# Shaping a minibinder against L-lactate permease

The starting design is a helical minibinder of 91 residues that lays its first helix across the target, L-lactate permease.

Starting design: MRRRRRRLRNLSPAERERRIKLLAKVMNIQMRRARKRGEDLEKLFKALRKIIKKMVRRGYADEEYLRKVVKYLEDPRLKKFLEEVVEEVRR

Target sequence, possibly a single domain of the protein: MDKKLDVETIVDHIRNVKDVTLKPITDIVALKISKGPYDSGPENNITKAEQITAEYISENYSTLDEFREKLTILDGGLKGIETFAEMIYQSFISSDHLDFETVKNNISSKKDITLKTITDLVAYKISESSDDQGIDLNFISAQTFVAEYVSKNFRNREALGNKISKLGKDMKGLSAFADIIYNHFVHNNT

Backbone model:
């Protein structure tokens, strides 16, 4: 079976510097984020850059060799790396993406029923645990965690929807995603 | 109480410390994001003050709890804000 480019594998290649071109591309994408309207601090910018770089490559190439050939065509040196990073960044800023404030506002205004439902599920999980701090703080905590997780880990609303669908149909997917967020922020507090 | 160990008095030391760290984490995320966007911190602090005072009224926090939360806050302005709330709660 041919190697498949999944997002998590590409992120691993970036983080562990398994590819001499992916890390520089990602660093330039993070720099572009830091100079734009979606800057959220050096660590968050790098994490977001890793994700959007991996998503872009996964969507556009079947193998890493295909991606490397594209770099060679653009310009095999630093110019090619910079050009590719700009392509990724432009794709990011032109998409209907999920920044922290947008997610937070869409939850509180109920404009995004999916995000609101996930937030209610996270808040409910907090309310059932020894970490319950009252309805208002449980909701604010859930909203904060959902907004932080979504904005760090997904390029846009479509990418989020795809992840949820892979976790399960309808409420199963939403509940599974809420579990991921709850465990990430609440269990990591132990 | 209907839901058992929700209130501060019913927590083990470990549960109490976990909750202190959790509240600090929420506040640190919110402050970090507001700082990066250059947002009006007054709106953030007003919202947080309201919620924290409600927590105290309902027995989910007290002065000692909040002083420990201050120790885990990253931003000096956020620390100063919560210290002010602690003084308001003490009265």
């Amino acid at each position: 079976m041919d190697k498949k480019l999944d997002v998590e594998t590409i992120v691993d290649h970036i983080r562990n510097v398994k590819d001499v071109t992916l890390k520089p591309i990602t660093d330039i994408v993070a720099l572009k984020i830091s100079k734009g309207p979606y800057d959220s601090g050096p660590e968050n910018n790098i994490t977001k850059a890793e994700q959007i770089t991996a998503e872009y490559i996964s969507e556009n190439y079947s193998t890493l060799d295909e991606f490397r050939e594209k770099l060679t065509i653009l310009d095999g040196g630093l110019k090619g790396i910079e050009t590719f990073a700009e392509m990724i960044y432009q794709s990011f800023i032109s998409s209907d993406h999920l920044d922290f404030e947008t997610v937070k506002n869409n939850i509180s205004s109920k404009k995004d029923i999916t995000l609101k439902t996930i937030t209610d599920l996270v808040a409910y999980k907090i309310s059932e645990s020894s970490d319950d701090q009252g309805i208002d703080l449980n909701f604010i905590s859930a909203q904060t965690f959902v907004a932080e997780y979504v904005s760090k880990n997904f390029r846009n609303r479509e990418a989020l929807g795809n992840k949820i669908s892979k976790l399960g149909k309808d409420m199963k997917g939403l509940s599974a995603f809420a579990d991921i967020i709850y465990n990430h922020f609440v269990h990591n507090n132990t | 109480m209907r839901r058992r160990r929700r209130r501060l008095r019913n927590l083990s030391p470990a549960e109490r410390e976990r909750r202190i760290k959790l509240l600090a984490k929420v506040m640190n995320i919110q402050m970090r994001r507001a700082r990066k966007r250059g947002e009006d911190l007054e709106k953030l602090f007003k919202a947080l003050r309201k919620i924290i005072k409600k927590m105290v009224r309902r027995g989910y926090a007290d002065e000692e709890y909040l002083r420990k939360v201050v120790k885990y806050l990253e931003d000096p302005r956020l620390k100063k804000f919560l210290e002010e709330v602690v003084e308001e709660v003490r009265r």

Every structure here is a computed model, and every effect on binding is a judgement drawn from the modelled interface rather than a measurement.

In the middle of binder helix 1, L22, V26 and I29 gather around target F145. At one end, binder E15, R18 and R19 meet an acidic target loop, S130 to G134; at the other, binder R32 and R33 pair with target E148. Binder helix 2 covers target D136, L137 and I140, and binder Y60, just beyond it, leans on the acidic loop. This design is our first incumbent, the best so far, and each new design is built from the current incumbent and compared with it.

## Design 1: R19M and L23F

Do R19M and L23F, both in binder helix 1, help or hurt?

Prediction: They hurt binding, and the incumbent stays.

Binder R19 lies against target D131 and Q133 and hydrogen-bonds to the D132 backbone. Methionine cannot donate that bond and only grazes the loop. Binder F23, meanwhile, loses the contact that leucine makes with target L137. Either loss could outweigh a new salt bridge from binder R58 to target D136.

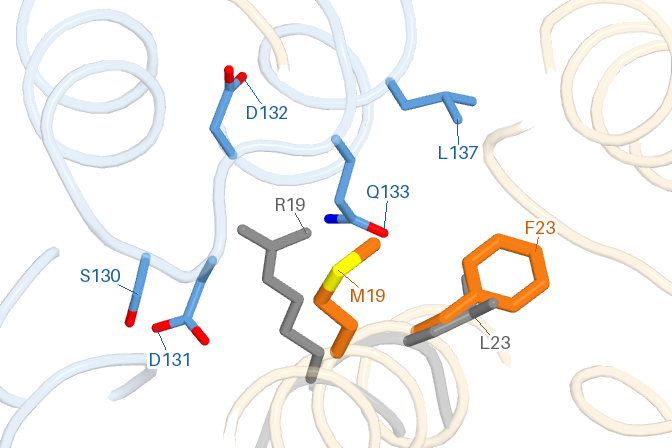
R19M and L23F near target S130 to Q133 and L137, with old side chains in gray, new ones in orange and target residues in blue. Each close-up shows one of several predicted models, with close polar atoms joined by dashes; some don't hold up in repeat predictions, and the text doesn't count them.

## Design 2: R18Y and K54R

Do R18Y in helix 1 and K54R in helix 2 compromise binding relative to the incumbent?

Prediction: Yes, severely, and neither is kept.

Binder R18 hydrogen-bonds to target S130 and pairs with D131, while binder K54 pairs with target D136. The new design cannot be placed reliably, so its contacts are unknown. R18Y removes a positive charge that K54R would preserve at its own site, making the tyrosine the likelier cause, though the pair cannot prove it.

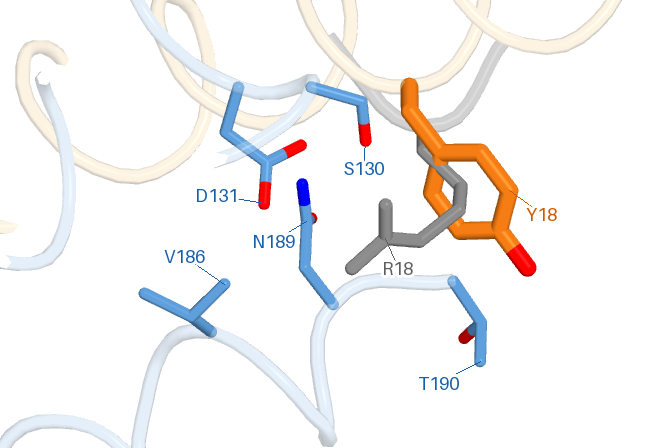
R18Y with target S130, D131, V186 and N189.

## Design 3: R33L and K36R

Would R33L and K36R, around the end of helix 1, count as affinity-maturing changes?

Prediction: No, affinity erodes sharply, and both are dropped.

Binder R33 forms a salt bridge with target E148, hydrogen-bonds to S40 and S151, and rests on F100. Binder K36 touches target S40 and G41. Leucine can supply none of the arginine's polar bonds, a plausible reason for the loss, but there is no dependable model of the new complex and the two changes remain entangled.

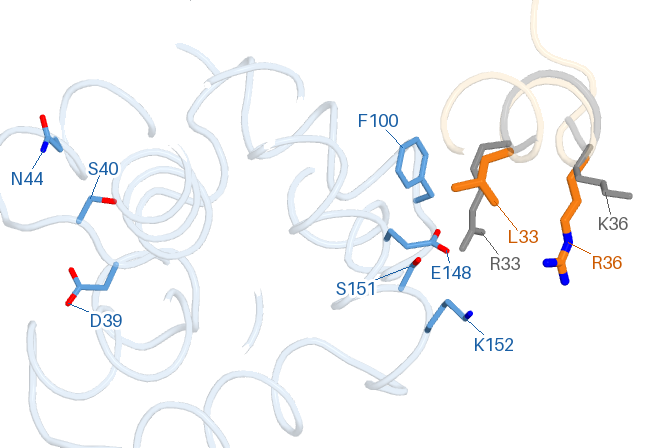
R33L and K36R with target S40, F100, E148 and S151.

## Design 4: R6G

True or false: R6G, in the binder's opening loop, strengthens binding to the target.

Prediction: True, binding improves, and R6G joins the incumbent.

Binder R6 lies against target D132, which glycine hardly reaches. Elsewhere, binder Y60 gains a hydrogen bond to target D132 and binder Y65 loses one to target Q133. Perhaps a small, flexible residue lets its neighbours settle more comfortably around the acidic loop.

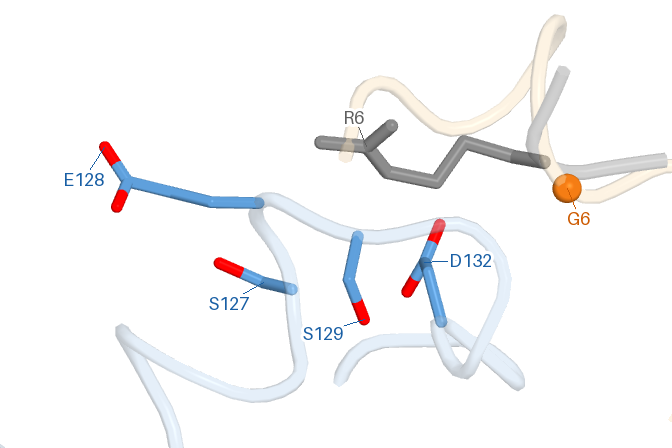
R6G beside target S127, E128, S129 and D132.

## Design 5: K25Q and V26S

Should we expect K25Q and V26S, midway along helix 1, to leave binding intact or alter it?

Prediction: They alter it, much for the worse. The incumbent stands.

Binder K25 contacts target F145 and N189 and hydrogen-bonds to the F185 backbone. Binder V26 nestles among target S141, T144 and F145. Serine offers less nonpolar surface, and glutamine lacks lysine's reach and charge. Either might loosen this patch, but the new arrangement is too uncertain to interpret.

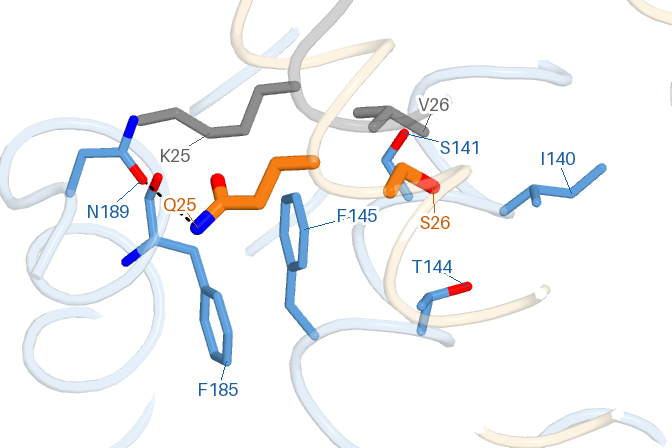
K25Q and V26S with target S141, T144, F145, F185 and N189.

## Design 6: K54R

Should we prioritize K54R on its own when choosing which binders to make?

Prediction: There is no particular reason to; binding is about the same, so lysine stays.

At binder position 54, both side chains lie against target D136 and form a salt bridge with it. Either positive charge seems to serve, which strengthens the suspicion that R18Y drives the loss in design 2.

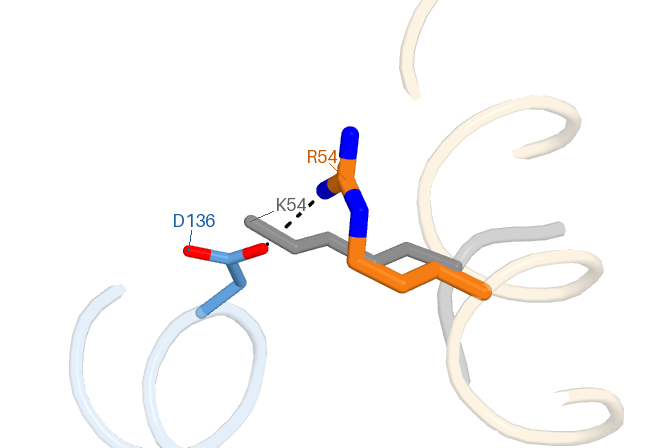
K54R opposite target D136.

## Design 7: L22F

Does L22F, in helix 1, help or hurt?

Prediction: It hurts binding, and leucine is retained.

Binder L22 touches target D131, F145 and V186. Phenylalanine keeps those partners and adds target I126 and S141. However, binder K25 leaves target F145 and binder Y60 loses its bond to target D132, even as other hydrogen bonds appear. The larger ring may disturb the surrounding fit, so touching more residues need not mean a better interface.

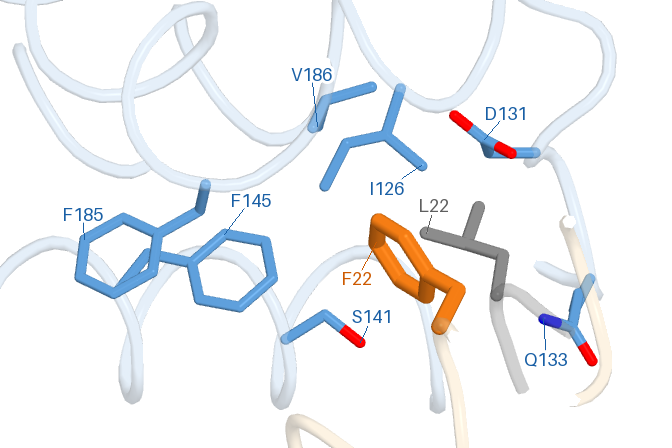
L22F among target I126, D131, S141, F145 and V186.

## Design 8: M1S and M55R

Do M1S at the binder's tip and M55R in helix 2 compromise binding?

Prediction: Yes, heavily, and both are discarded.

Binder position 1 has no lasting target contact in either form. Binder M55 rests on target Q133 and L137; arginine keeps both and adds a hydrogen bond to Q133. Yet binder Y60 loses its bond to target D132 and its contact with G134. A charge beside nonpolar L137, together with a shifted tyrosine, could explain the loss, although M55R is not tested alone.

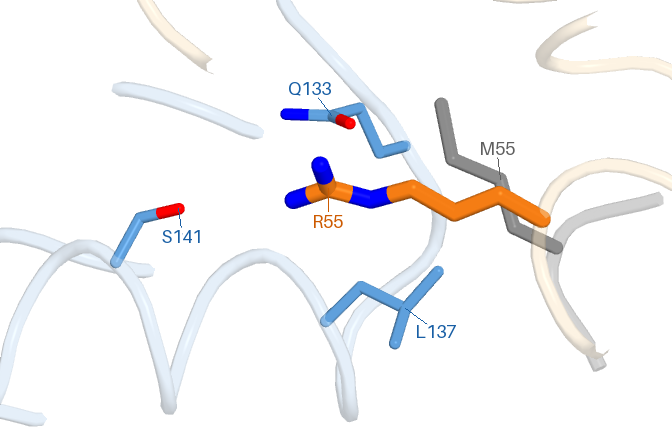
M55R near target Q133, L137 and S141.

## Design 9: I29K

Would I29K, in helix 1, be considered an affinity-maturing change?

Prediction: No, affinity falls steeply, and isoleucine stays.

Binder I29 sits among target F100, F145 and F185, also touching T144 and E148. Lysine might seem a partner for that glutamate, but burying its charge among aromatic rings is probably costly. This remains an inference, since the new design finds no trustworthy placement.

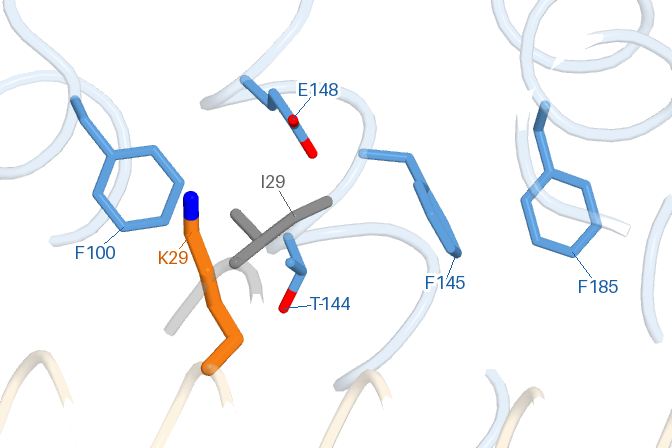
I29K with target F100, T144, F145, E148 and F185.

## Design 10: E15Q

True or false: E15Q, early in helix 1, strengthens binding.

Prediction: True, binding improves. The incumbent now carries R6G and E15Q.

Both side chains rest against target S130, so the contacts do not explain the gain. Glutamine keeps roughly the same shape without the negative charge, which may ease repulsion from nearby target D131 and D132.

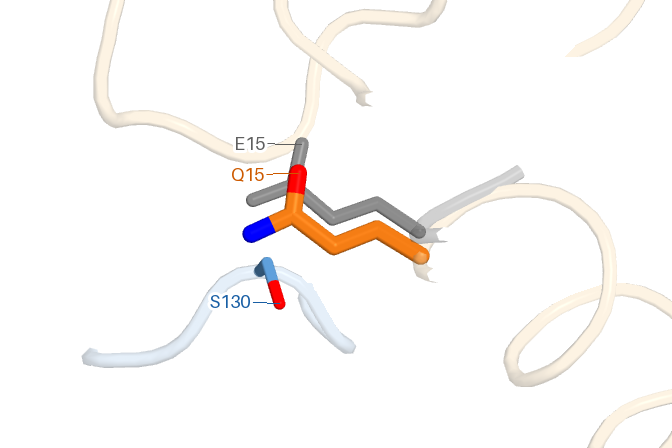
E15Q beside target S130.

## Design 11: E74K

Should we expect E74K, in a later binder loop, to leave binding intact or shift it?

Prediction: It leaves binding essentially intact and is not adopted.

Neither residue at binder position 74 touches the target consistently. Binder R32 comes close to the similarly charged target K152, with no evident net cost. Reversing a charge seems to matter little at this spot off the interface.

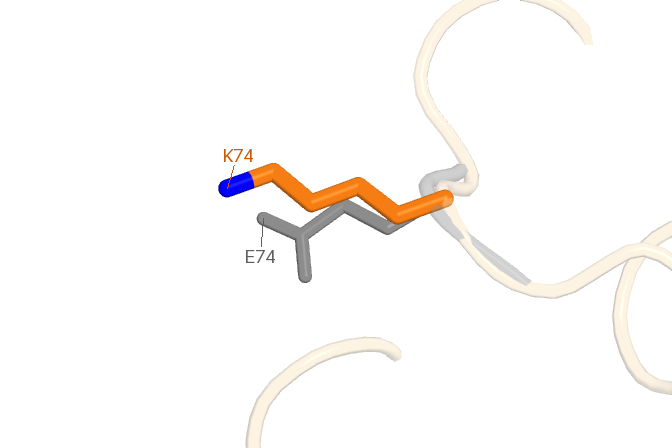
E74K, with no target residue near enough to be drawn.

## Design 12: Y60N

Should we prioritize Y60N, in the loop after helix 2?

Prediction: No, move it down the list; binding falls greatly, and tyrosine stays.

Binder Y60 spreads across target D132, Q133 and G134 and hydrogen-bonds to D132. Asparagine only brushes Q133, and binder L11 also loses touch with target S130. The shorter side chain can form hydrogen bonds, but apparently lacks the reach and surface to cover this loop.

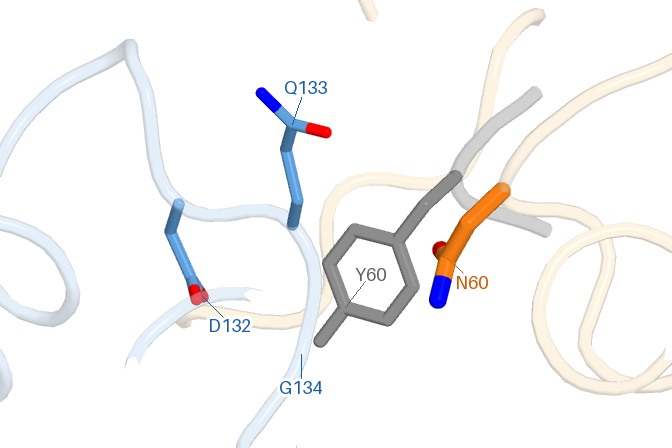
Y60N beside target D132, Q133 and G134.

## Design 13: R19H and K54R

Do R19H and K54R together help or hurt?

Prediction: They hurt binding, so the incumbent holds.

At binder position 19, histidine trades arginine's hydrogen bond to the target D132 backbone for one to the S130 backbone, keeping contact with D131 but losing Q133. Binder M55 also leaves target Q133, while binder R54 and R58 both pair with target D136. K54R alone is neutral on an earlier incumbent, so suspicion falls on R19H or the combination.

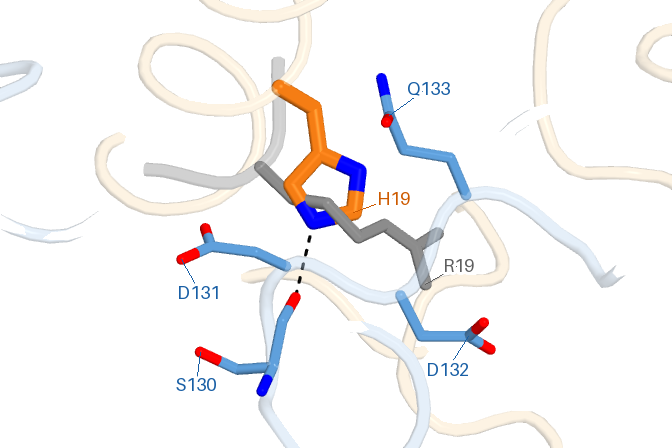
R19H beside target S130, D131, D132 and Q133.

## Design 14: R18M and R33M

Do R18M and R33M, toward opposite ends of helix 1, compromise binding?

Prediction: Yes, by a wide margin, and both arginines stay.

In the incumbent, binder R18 pairs with target D131 and hydrogen-bonds to the backbones of V186 and H187; methionine merely skims H187. Binder M33 still rests on target F100 but gives up the E148 salt bridge and the S151 hydrogen bond. A long nonpolar chain seems an inadequate substitute at one or both sites.

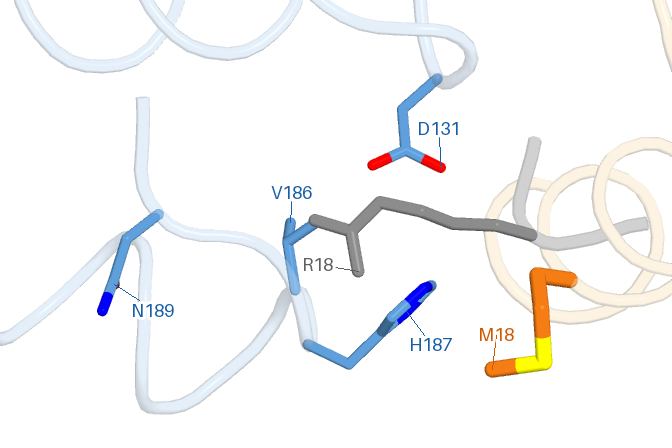
R18M with target D131, V186, H187 and N189.

## Design 15: R18S and L22F

Would R18S and L22F, a helical turn apart, mature affinity?

Prediction: No, they erode it badly, and neither is carried forward.

Binder S18 scarcely reaches target D131, so the salt bridge disappears. Binder F22 again adds target I126 and S141, but now loses V186, and binder K25 again leaves target F145. The drop is larger than for L22F alone on an earlier incumbent, suggesting that removing the arginine adds a cost of its own.

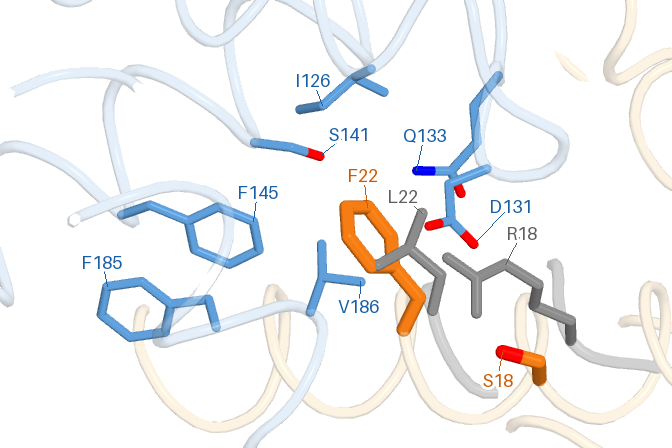
R18S and L22F with target I126, D131, S141, F145 and V186.

## Design 16: R18E and L23F

True or false: combining R18E and L23F in helix 1 strengthens binding.

Prediction: False; binding gets weaker, and the incumbent remains.

Binder E18 carries the same charge as target D131, arginine's partner, and makes no stable target contact. Binder F23 keeps leucine's contact with target L137 this time. The lost arginine bonds are the likelier cause, though the contacts do not explain why this design suffers less than the others that replace binder R18.

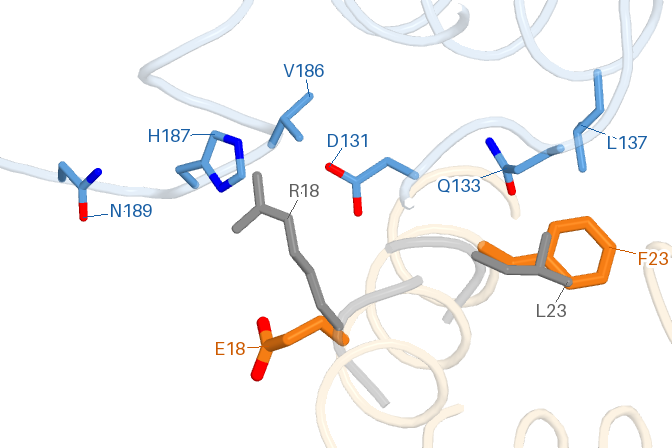
R18E and L23F with target D131, L137, V186 and H187.

## Design 17: R19H and Y65Q

Should we expect R19H in helix 1 and Y65Q in helix 3 to leave binding intact or alter it?

Prediction: They alter it for the better, and both enter the incumbent.

Binder H19 keeps arginine's contacts with target D131 and Q133 and its bond to the D132 backbone, and adds a bond to the S130 backbone. Binder R3 gains a salt bridge to target E128 and binder Q15 a hydrogen bond to target S130, although binder Y60 loses its bond to target D132.

Binder position 65 has no persistent target contact before or after. Given design 13, histidine's fit may depend on its companion change, and neither change can take the credit alone.

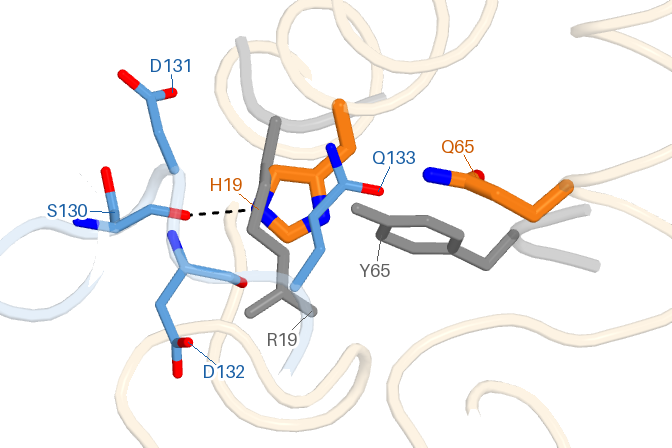
R19H and Y65Q, with target S130, D131, D132 and Q133.

## The final design and what the target wants

The best design overall is design 17, carrying R6G, E15Q, R19H and Y65Q. It is predicted to bind far better than the start, and its interface is modelled with confidence.

Final design: MRRRRGRLRNLSPAQRERHIKLLAKVMNIQMRRARKRGEDLEKLFKALRKIIKKMVRRGYADEEQLRKVVKYLEDPRLKKFLEEVVEEVRR

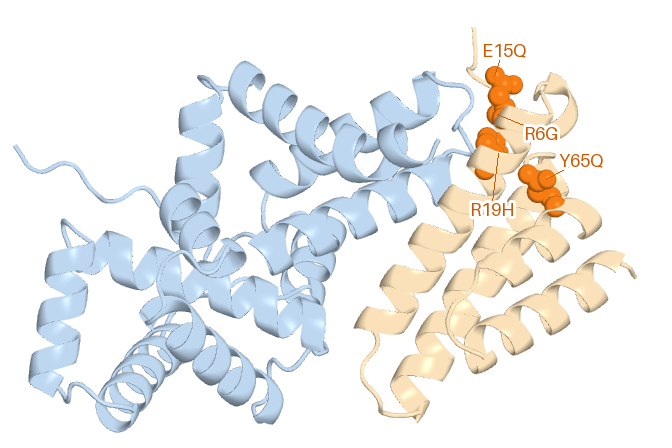
The whole final complex, with the target in pale blue, the binder in pale orange and side chains that differ from the start as orange spheres.

The predictions favor a core of modestly sized nonpolar side chains: binder L22, V26 and I29 around target F145, and binder L23, I51 and M55 on target L137. Beside them, binder K25 hydrogen-bonds to the target F185 backbone, and binder Q30 to target K104 and T144. Around this core, they favor positive charges facing acids: binder R18 at target D131, binder R33 at target E148, and lysine or arginine at binder position 54 for target D136.

Along the acidic target loop, the predictions favor the broad ring of binder Y60, glycine at position 6, neutral glutamine at 15, and histidine at 19 when accompanied by Y65Q. They disfavor extra bulk at binder position 22, lysine at 29 and probably arginine at 55, and a short side chain at 60. Every design replacing binder R18, R33 or the K25 and V26 pair is also predicted to bind more weakly, though that warning rests on paired changes.